The target is the bacterial protein UbiE6.

Target sequence: MYDVFSPKKYYHKARSQAIKELRLNKEKSVLNVPVGTGQNFEYFQQYLRNSGLIVGVDISRGMLGKAQNKIDQSQWDNIKLLNQDVTNLGSSLVNEFLEENSLKGFDAILCDLGLSGFPQWKEVIDILVSMLSTNGRIAIMDWYIVRGNFVRWIGKGEVNRPIGQHIETRVADFQVDSSFNRGGVFVASGSKIHESKKT

Starting binder sequence: MRIEDARDAEDVLEYLRETFPEEVVEEVVERVDLDEFLEVQREVPEEAEGVTLRIVALQRHDGKLFVIFSDEDGEIIGPTAIPLKER

This is the structural model for those sequences.
Amino acid sequence: MYDVFSPKKYYHKARSQAIKELRLNKEKSVLNVPVGTGQNFEYFQQYLRNSGLIVGVDISRGMLGKAQNKIDQSQWDNIKLLNQDVTNLGSSLVNEFLEENSLKGFDAILCDLGLSGFPQWKEVIDILVSMLSTNGRIAIMDWYIVRGNFVRWIGKGEVNRPIGQHIETRVADFQVDSSFNRGGVFVASGSKIHESKKT
Amino acid sequence: MRIEDARDAEDVLEYLRETFPEEVVEEVVERVDLDEFLEVQREVPEEAEGVTLRIVALQRHDGKLFVIFSDEDGEIIGPTAIPLKER
Repeated sequence: MYDVFSPKKYYHKARSQAIKELRLNKEKSVLNVPVGTGQNFEYFQQYLRNSGLIVGVDISRGMLGKAQNKIDQSQWDNIKLLNQDVTNLGSSLVNEFLEENSLKGFDAILCDLGLSGFPQWKEVIDILVSMLSTNGRIAIMDWYIVRGNFVRWIGKGEVNRPIGQHIETRVADFQVDSSFNRGGVFVASGSKIHESKKT
Repeated sequence: MRIEDARDAEDVLEYLRETFPEEVVEEVVERVDLDEFLEVQREVPEEAEGVTLRIVALQRHDGKLFVIFSDEDGEIIGPTAIPLKER
């Protein structure tokens, strides 16, 4: 059966790098938006080993159903799935989940293939960064070009969505690698910016 | 024809003429080495082997031509790039 949004081999190197940038260990809490069919779970579990916490968010109930089946088949018990629009994360079920579990934020956030085709991408980035814990890290893996409603061709490709440049202004320790798939996919990452100490 | 069956630049050109308007094909031939186009097609992941590939978009950006492939169900594989010839 087809891999709906992220063919495994095509994205493997970029996905591996993005998750490596999160610096996961068995104690980390992870937010994955969008979670899709759970393509990232095996990568997360290489570090978490069914410990810590993974929260997957997607607006599609169909995708979440497939992700749950993968969870059940693998017998993982550290993954929670939430049906939520990403633009509502700041005032939503995810915040209630954090409060109920006494978490002040996520130690790691992965947003893969969710921004290049989404007009509110700036807002999503700002929301996700706001949900990082004190030492949290965020990684973005996405298309270098805009993912839109393709007409069979786009003449000059001047639509610009500078996701990497925006992330650079919102994180500390910014890194970006735009070399994946001959430059078709980038990985950007960084950590939470700390407020100045008051003395 | 299917793009995965192309064996040389002439086959790539034939596919492009079947797939895109003449003005797009003329620009591609002028700006892109079709042997590199063939090389990009061969680099599509092995899991796509046995799946009919289509080029669903060509986008010029930052001195490159981005090629977007899909499978026969319309699922997007992702962009990859070919350098544009010197201007």

All structures and effects described here come from computer predictions, and none has been measured.

In the starting binder, E43 forms a salt bridge with target R182, R60 grazes the target loop around G155, and E18 has no steady contact. Which direction does predicted affinity move with E18A/E43R/R60K?

Sharply downward, and the binder is no longer placed reliably. E43R probably turns an attraction to target R182 into repulsion, though the other changes may contribute.

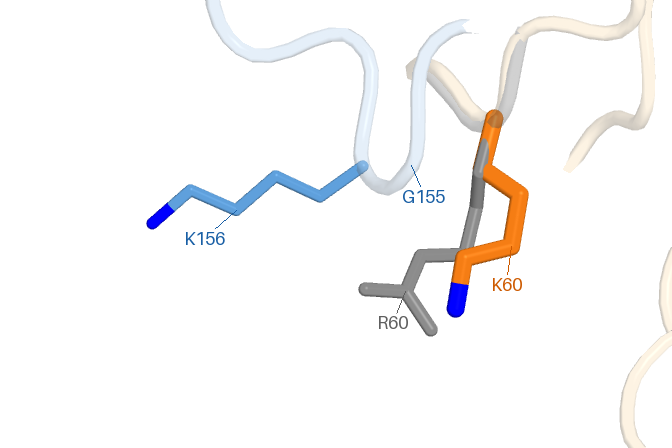
R60K near target G155 and K156, overlaid on the earlier pose, with the old side chain gray, the new one orange and target residues blue. These views use one predicted model apiece and draw its polar contacts as dashes; the text counts only contacts that most of the models share.

Binder F66 rests against target Y144, I145 and G184, while E46 only brushes target K9. After E46G/R60T/F66W, does predicted binding go down?

Yes, it goes down, and the pose becomes uncertain. Tryptophan may be too large for the phenylalanine's place, and glycine may loosen the short helix holding position 46.

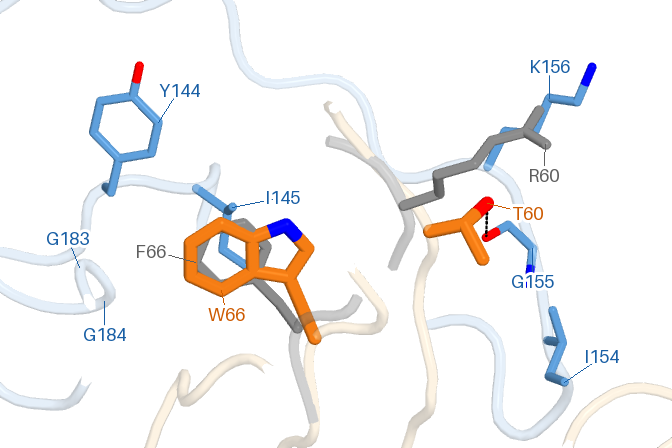
F66W and R60T with target Y144, I145, G155 and G184.

Binder P79 lies against target W143, I145 and G184 and makes a backbone hydrogen bond to target Y10. How would R60H/P79I change the predicted interaction?

It would weaken it greatly, leaving no dependable pose. Proline's compact ring may set a backbone shape that isoleucine cannot hold, although R60H could share the blame.

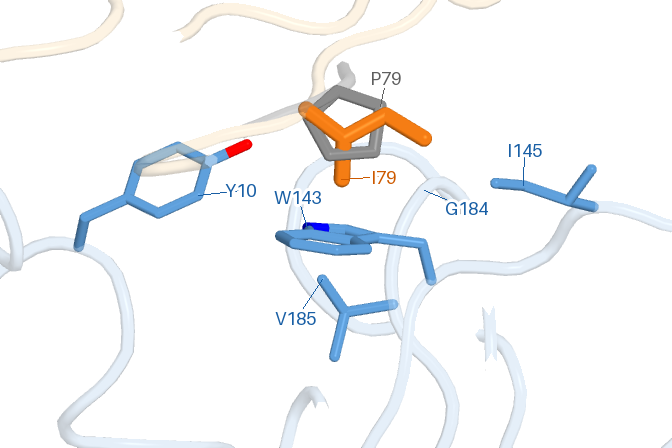
P79I with target Y10, W143, I145 and G184.

Binder R31 and V51 have no steady contacts, and E39 just reaches target R182. Is the prediction for R31S/E39D/V51S better, worse or a tie?

Much worse, with no settled placement. Such sparse contacts do not explain the loss.

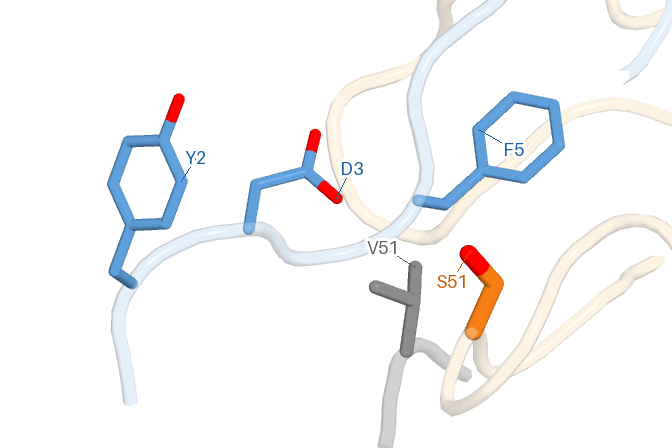
V51S with target Y2, D3 and F5.

On the binder's first strand, A57 touches target F150, and Q59 touches target I145 and I154. Which way does predicted affinity move with A57Y/Q59W?

Steeply downward, and the complex becomes uncertain. Two large rings probably crowd a place where the strand already lies close to the target.

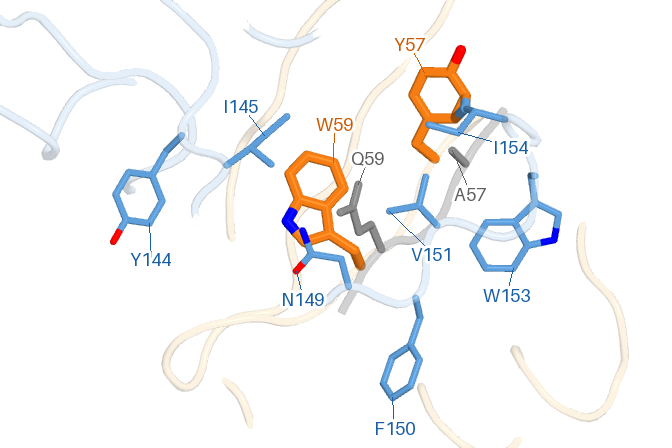
Q59W and A57Y with target I145, F150, W153 and I154.

Binder R60 skims the target loop, and F66 sits on target Y144, I145 and G184. Does predicted binding drop after R60E/F66Y?

Yes, it drops a long way, and no clear pose emerges. Tyrosine's hydroxyl may fit poorly here, as tryptophan's bulk may have, but both came with a change at R60.

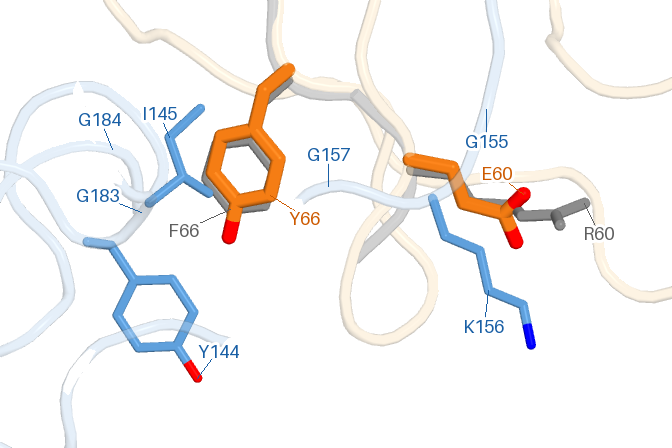
F66Y and R60E with target Y144, I145, K156 and G184.

Binder I77 lies against target P7 and Y10 and makes a backbone hydrogen bond to target Y11, while P79 meets target W143. What would I77R/P79L do to the predicted interaction?

It would weaken it severely, leaving the binder's position unresolved. Arginine brings charge to a largely nonpolar contact, and losing the proline may again disturb the strand.

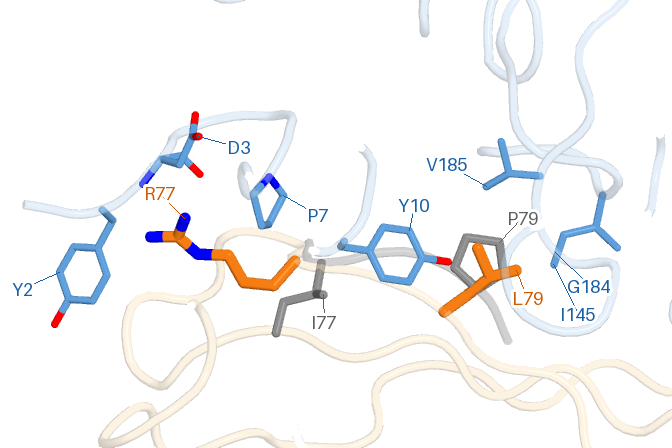
P79L and I77R overlaid on the earlier pose, with target P7, Y10, I145 and G184.

Binder L58 shares a backbone hydrogen bond with target I154, between A57 on target F150 and Q59 on target I145. Is A57G/L58Y/Q59E predicted to be better, worse or a tie?

Far worse, without a trustworthy pose. Glycine may loosen the strand, tyrosine may crowd it, and glutamate puts charge beside hydrophobic side chains.

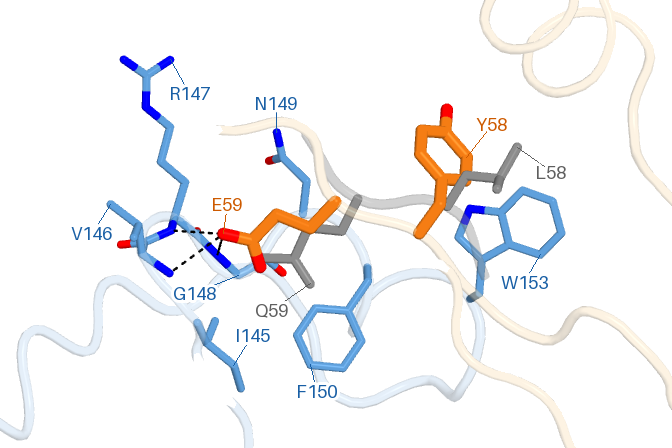
Q59E and L58Y with target I145, F150 and W153.

Binder H61 leans on target Y144 and I145, G78 lightly touches target Y10, Y11 and W143, and E72 has no steady partner. Where does predicted affinity go with H61V/E72H/G78T?

Well downward, and the placement is unreliable. Valine may not cover what the histidine ring did, and there may be no room for a side chain at 78.

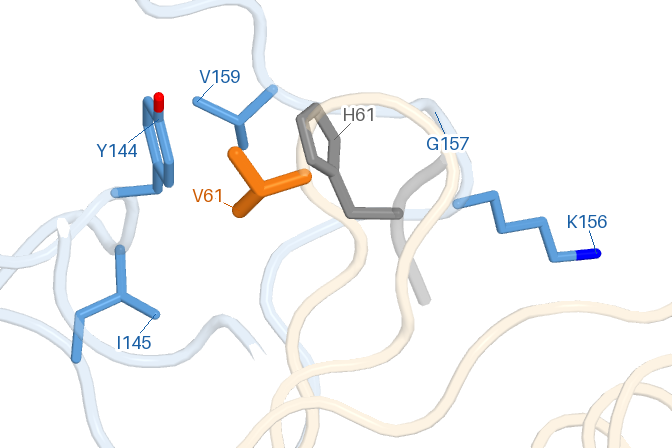
H61V with target Y144, I145 and V159.

Binder E23 makes no steady contact, and E75 brushes target D3, V4 and F5. After E23S/E75Q, does predicted binding go down?

Yes, by a wide margin, and the pose is in doubt. The contacts offer no clear reason.

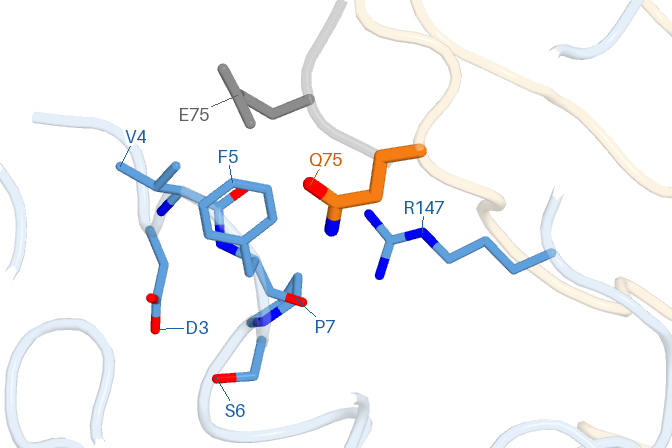
E75Q overlaid on the earlier pose, with target D3, V4 and F5.

Binder V44 has no steady contact, while Q59 lies against target I145 and I154. How would V44S/Q59V change the predicted interaction?

It would strengthen it, and this design becomes the running best. V59 nestles against target I145 and V159, while S44 has no steady contact either. A small, hydrophobic, strand-favoring residue plausibly suits this patch better than glutamine, glutamate or tryptophan.

Elsewhere, binder E49 gains a salt bridge to target K9, and E46 a hydrogen bond to the backbone of target Y10. Binder T19 and T80 lose their hydrogen bonds to target R152 and N181, and I68 leaves target I145. Either change could drive these shifts.

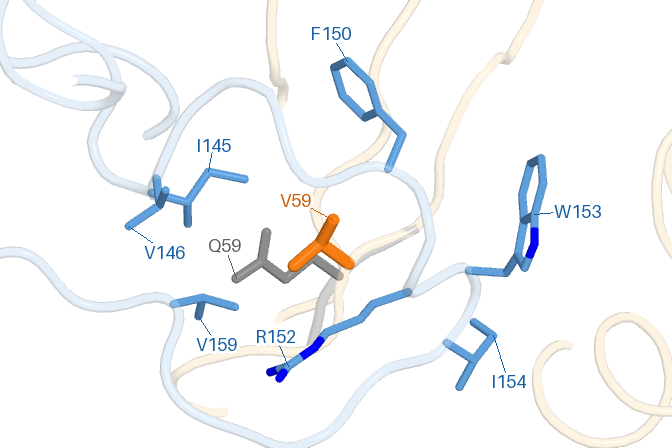
Q59V with target I145, W153, I154 and V159.

In the new running best, E43 and E49 pair with target R182 and K9, and V59 touches target I145 and V159. Is the prediction for E43G/E49R/V59I better, worse or a tie?

Much worse, with no convincing pose. Removing the acidic partner from both salt bridges is a likely cause, so this says little about isoleucine at 59.

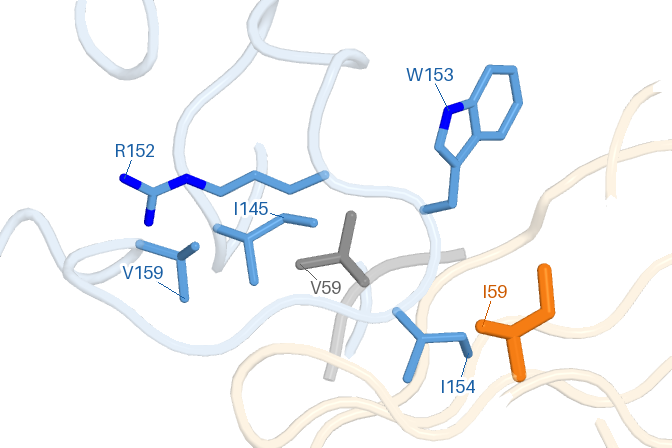
V59I overlaid on the earlier pose, with target I145, W153 and V159.

Binder I76 rests on target W143, and T80 on target R182. Which direction does predicted affinity take with I76L/T80P?

Sharply downward, and the binder finds no definite position. Proline lacks a backbone NH and may distort the strand, while leucine's different branching may fit the target tryptophan less well.

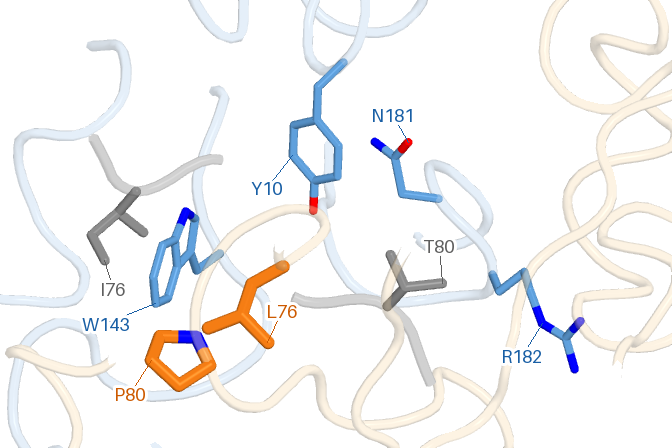
I76L and T80P overlaid on the earlier pose, with target W143, N181 and R182.

Binder E75 now has no steady contact, and its neighbor I76 touches target W143. Does predicted binding fall after E75H/I76L?

Yes, it falls steeply, and the pose is again uncertain. I76L is common to this design and the previous one, which casts suspicion on it without isolating it.

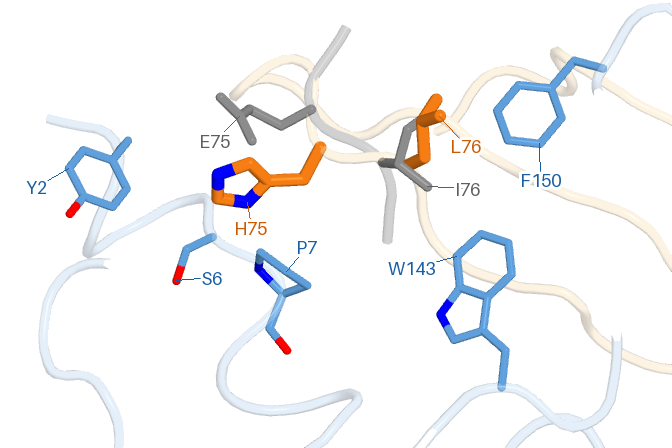
I76L and E75H overlaid on the earlier pose, with target P7, W143 and F150.

Binder I3, T52 and E75 all sit in loops without steady target contacts. How would I3L/T52E/E75H affect the predicted interaction?

It would strengthen it, making this the running best. None of the new residues touches the target steadily, so the benefit is presumably indirect and cannot be assigned to one change. Binder T80 regains its hydrogen bond to the backbone of target N181, and A81 meets target R182. Binder V24, V51 and P79 lose touch with target W153, F5 and I145, respectively. Since E75H is tolerated here, I76L looks the likelier problem in the previous design.

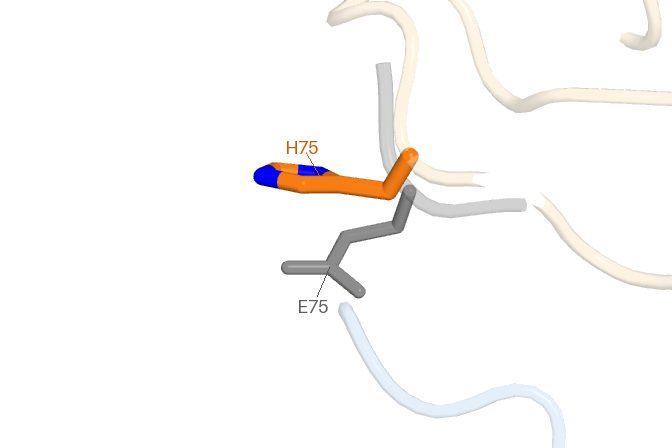
E75H, with no target residue close enough to be drawn.

Binder R60 grazes target G155, K64 grazes target R182 and G183, and T80 hydrogen-bonds to target N181. Is R60A/K64R/T80P predicted to be better, worse or a tie?

Far worse, with no reliable placement. Proline removes the hydroxyl and backbone NH that threonine can use for hydrogen bonding. R60 may also matter more than its light contact suggests, though it is never changed alone.

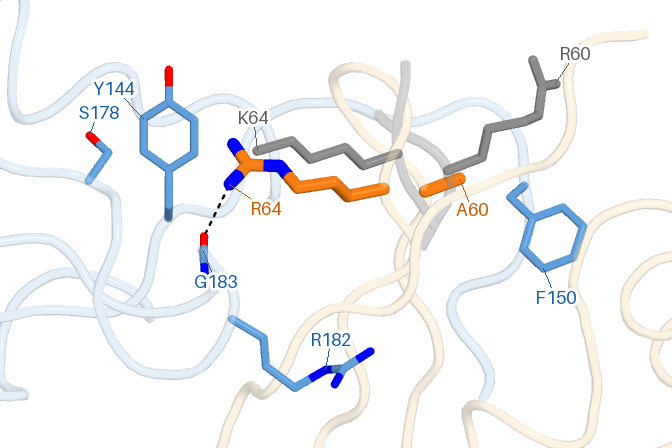
R60A and K64R with target Y144, F150, R182 and G183.

Binder E46 touches target P7 and hydrogen-bonds to target Y10. L58 now pairs its backbone with target W153 and leans on target I154, and G78 skims target Y10, Y11 and W143. Which way does predicted affinity move with E46I/L58W/G78L?

Strongly downward, leaving the complex ill defined. Isoleucine cannot make a side-chain hydrogen bond, and added bulk at 58 and 78 may push the binder's strands off the target, as it may have in earlier designs.

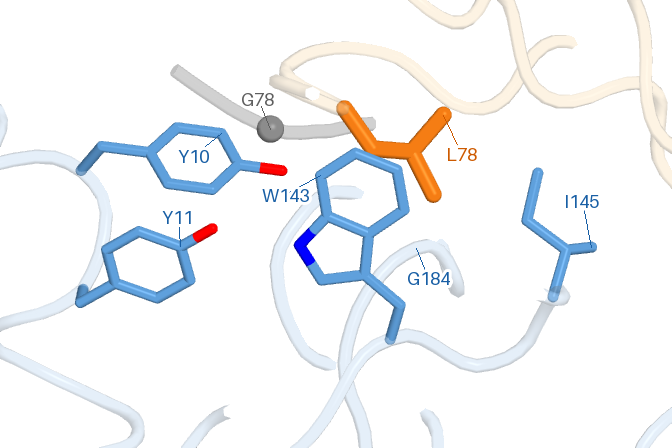
G78L overlaid on the earlier pose, with target Y10, Y11 and W143.

The best design overall carries I3L/V44S/T52E/Q59V/E75H. It is predicted to bind far better than the starting binder, and its interface is modelled with confidence.

Final binder sequence: MRLEDARDAEDVLEYLRETFPEEVVEEVVERVDLDEFLEVQRESPEEAEGVELRIVALVRHDGKLFVIFSDEDGHIIGPTAIPLKER

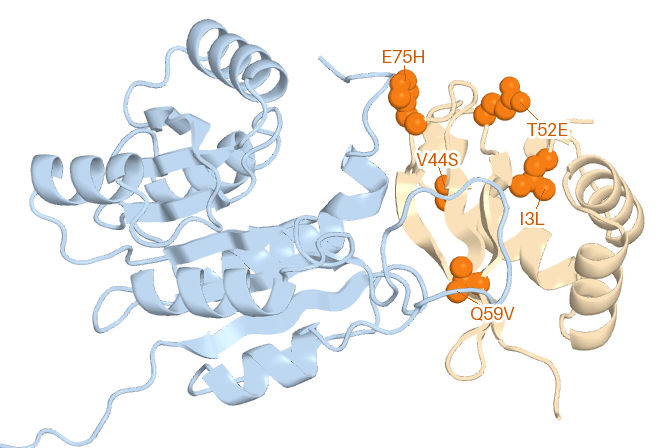
The whole final complex, with the target pale blue, the binder pale orange and the side chains that differ from the start as orange spheres.

What does this target want from a binder?

The predictions favor closely fitting, mostly nonpolar side chains on the surface formed by target W143, Y144, I145, F150 and V159. That means small A57 and V59, rings at H61 and F66, and isoleucines at 68 and 76, with L58 pairing its backbone to target W153. They also favor keeping binder I77, G78, P79 and T80, a stretch that lies along target Y10 and hydrogen-bonds to target Y10, Y11 and N181.

Around this core, the predictions favor acidic and polar partners: binder E36 and E43 for target R182, E49 for target K9, E46 for the backbone of target Y10, and D62 for target Y144. Binder T19 and F20 cover target R152.

They disfavor large rings at binder positions 57 to 59, charge at 77, side chains at 78, proline at 80, loss of the salt bridges, and replacing R60, F66, I76 or P79. Every design combines several changes, so each of these preferences is an inference.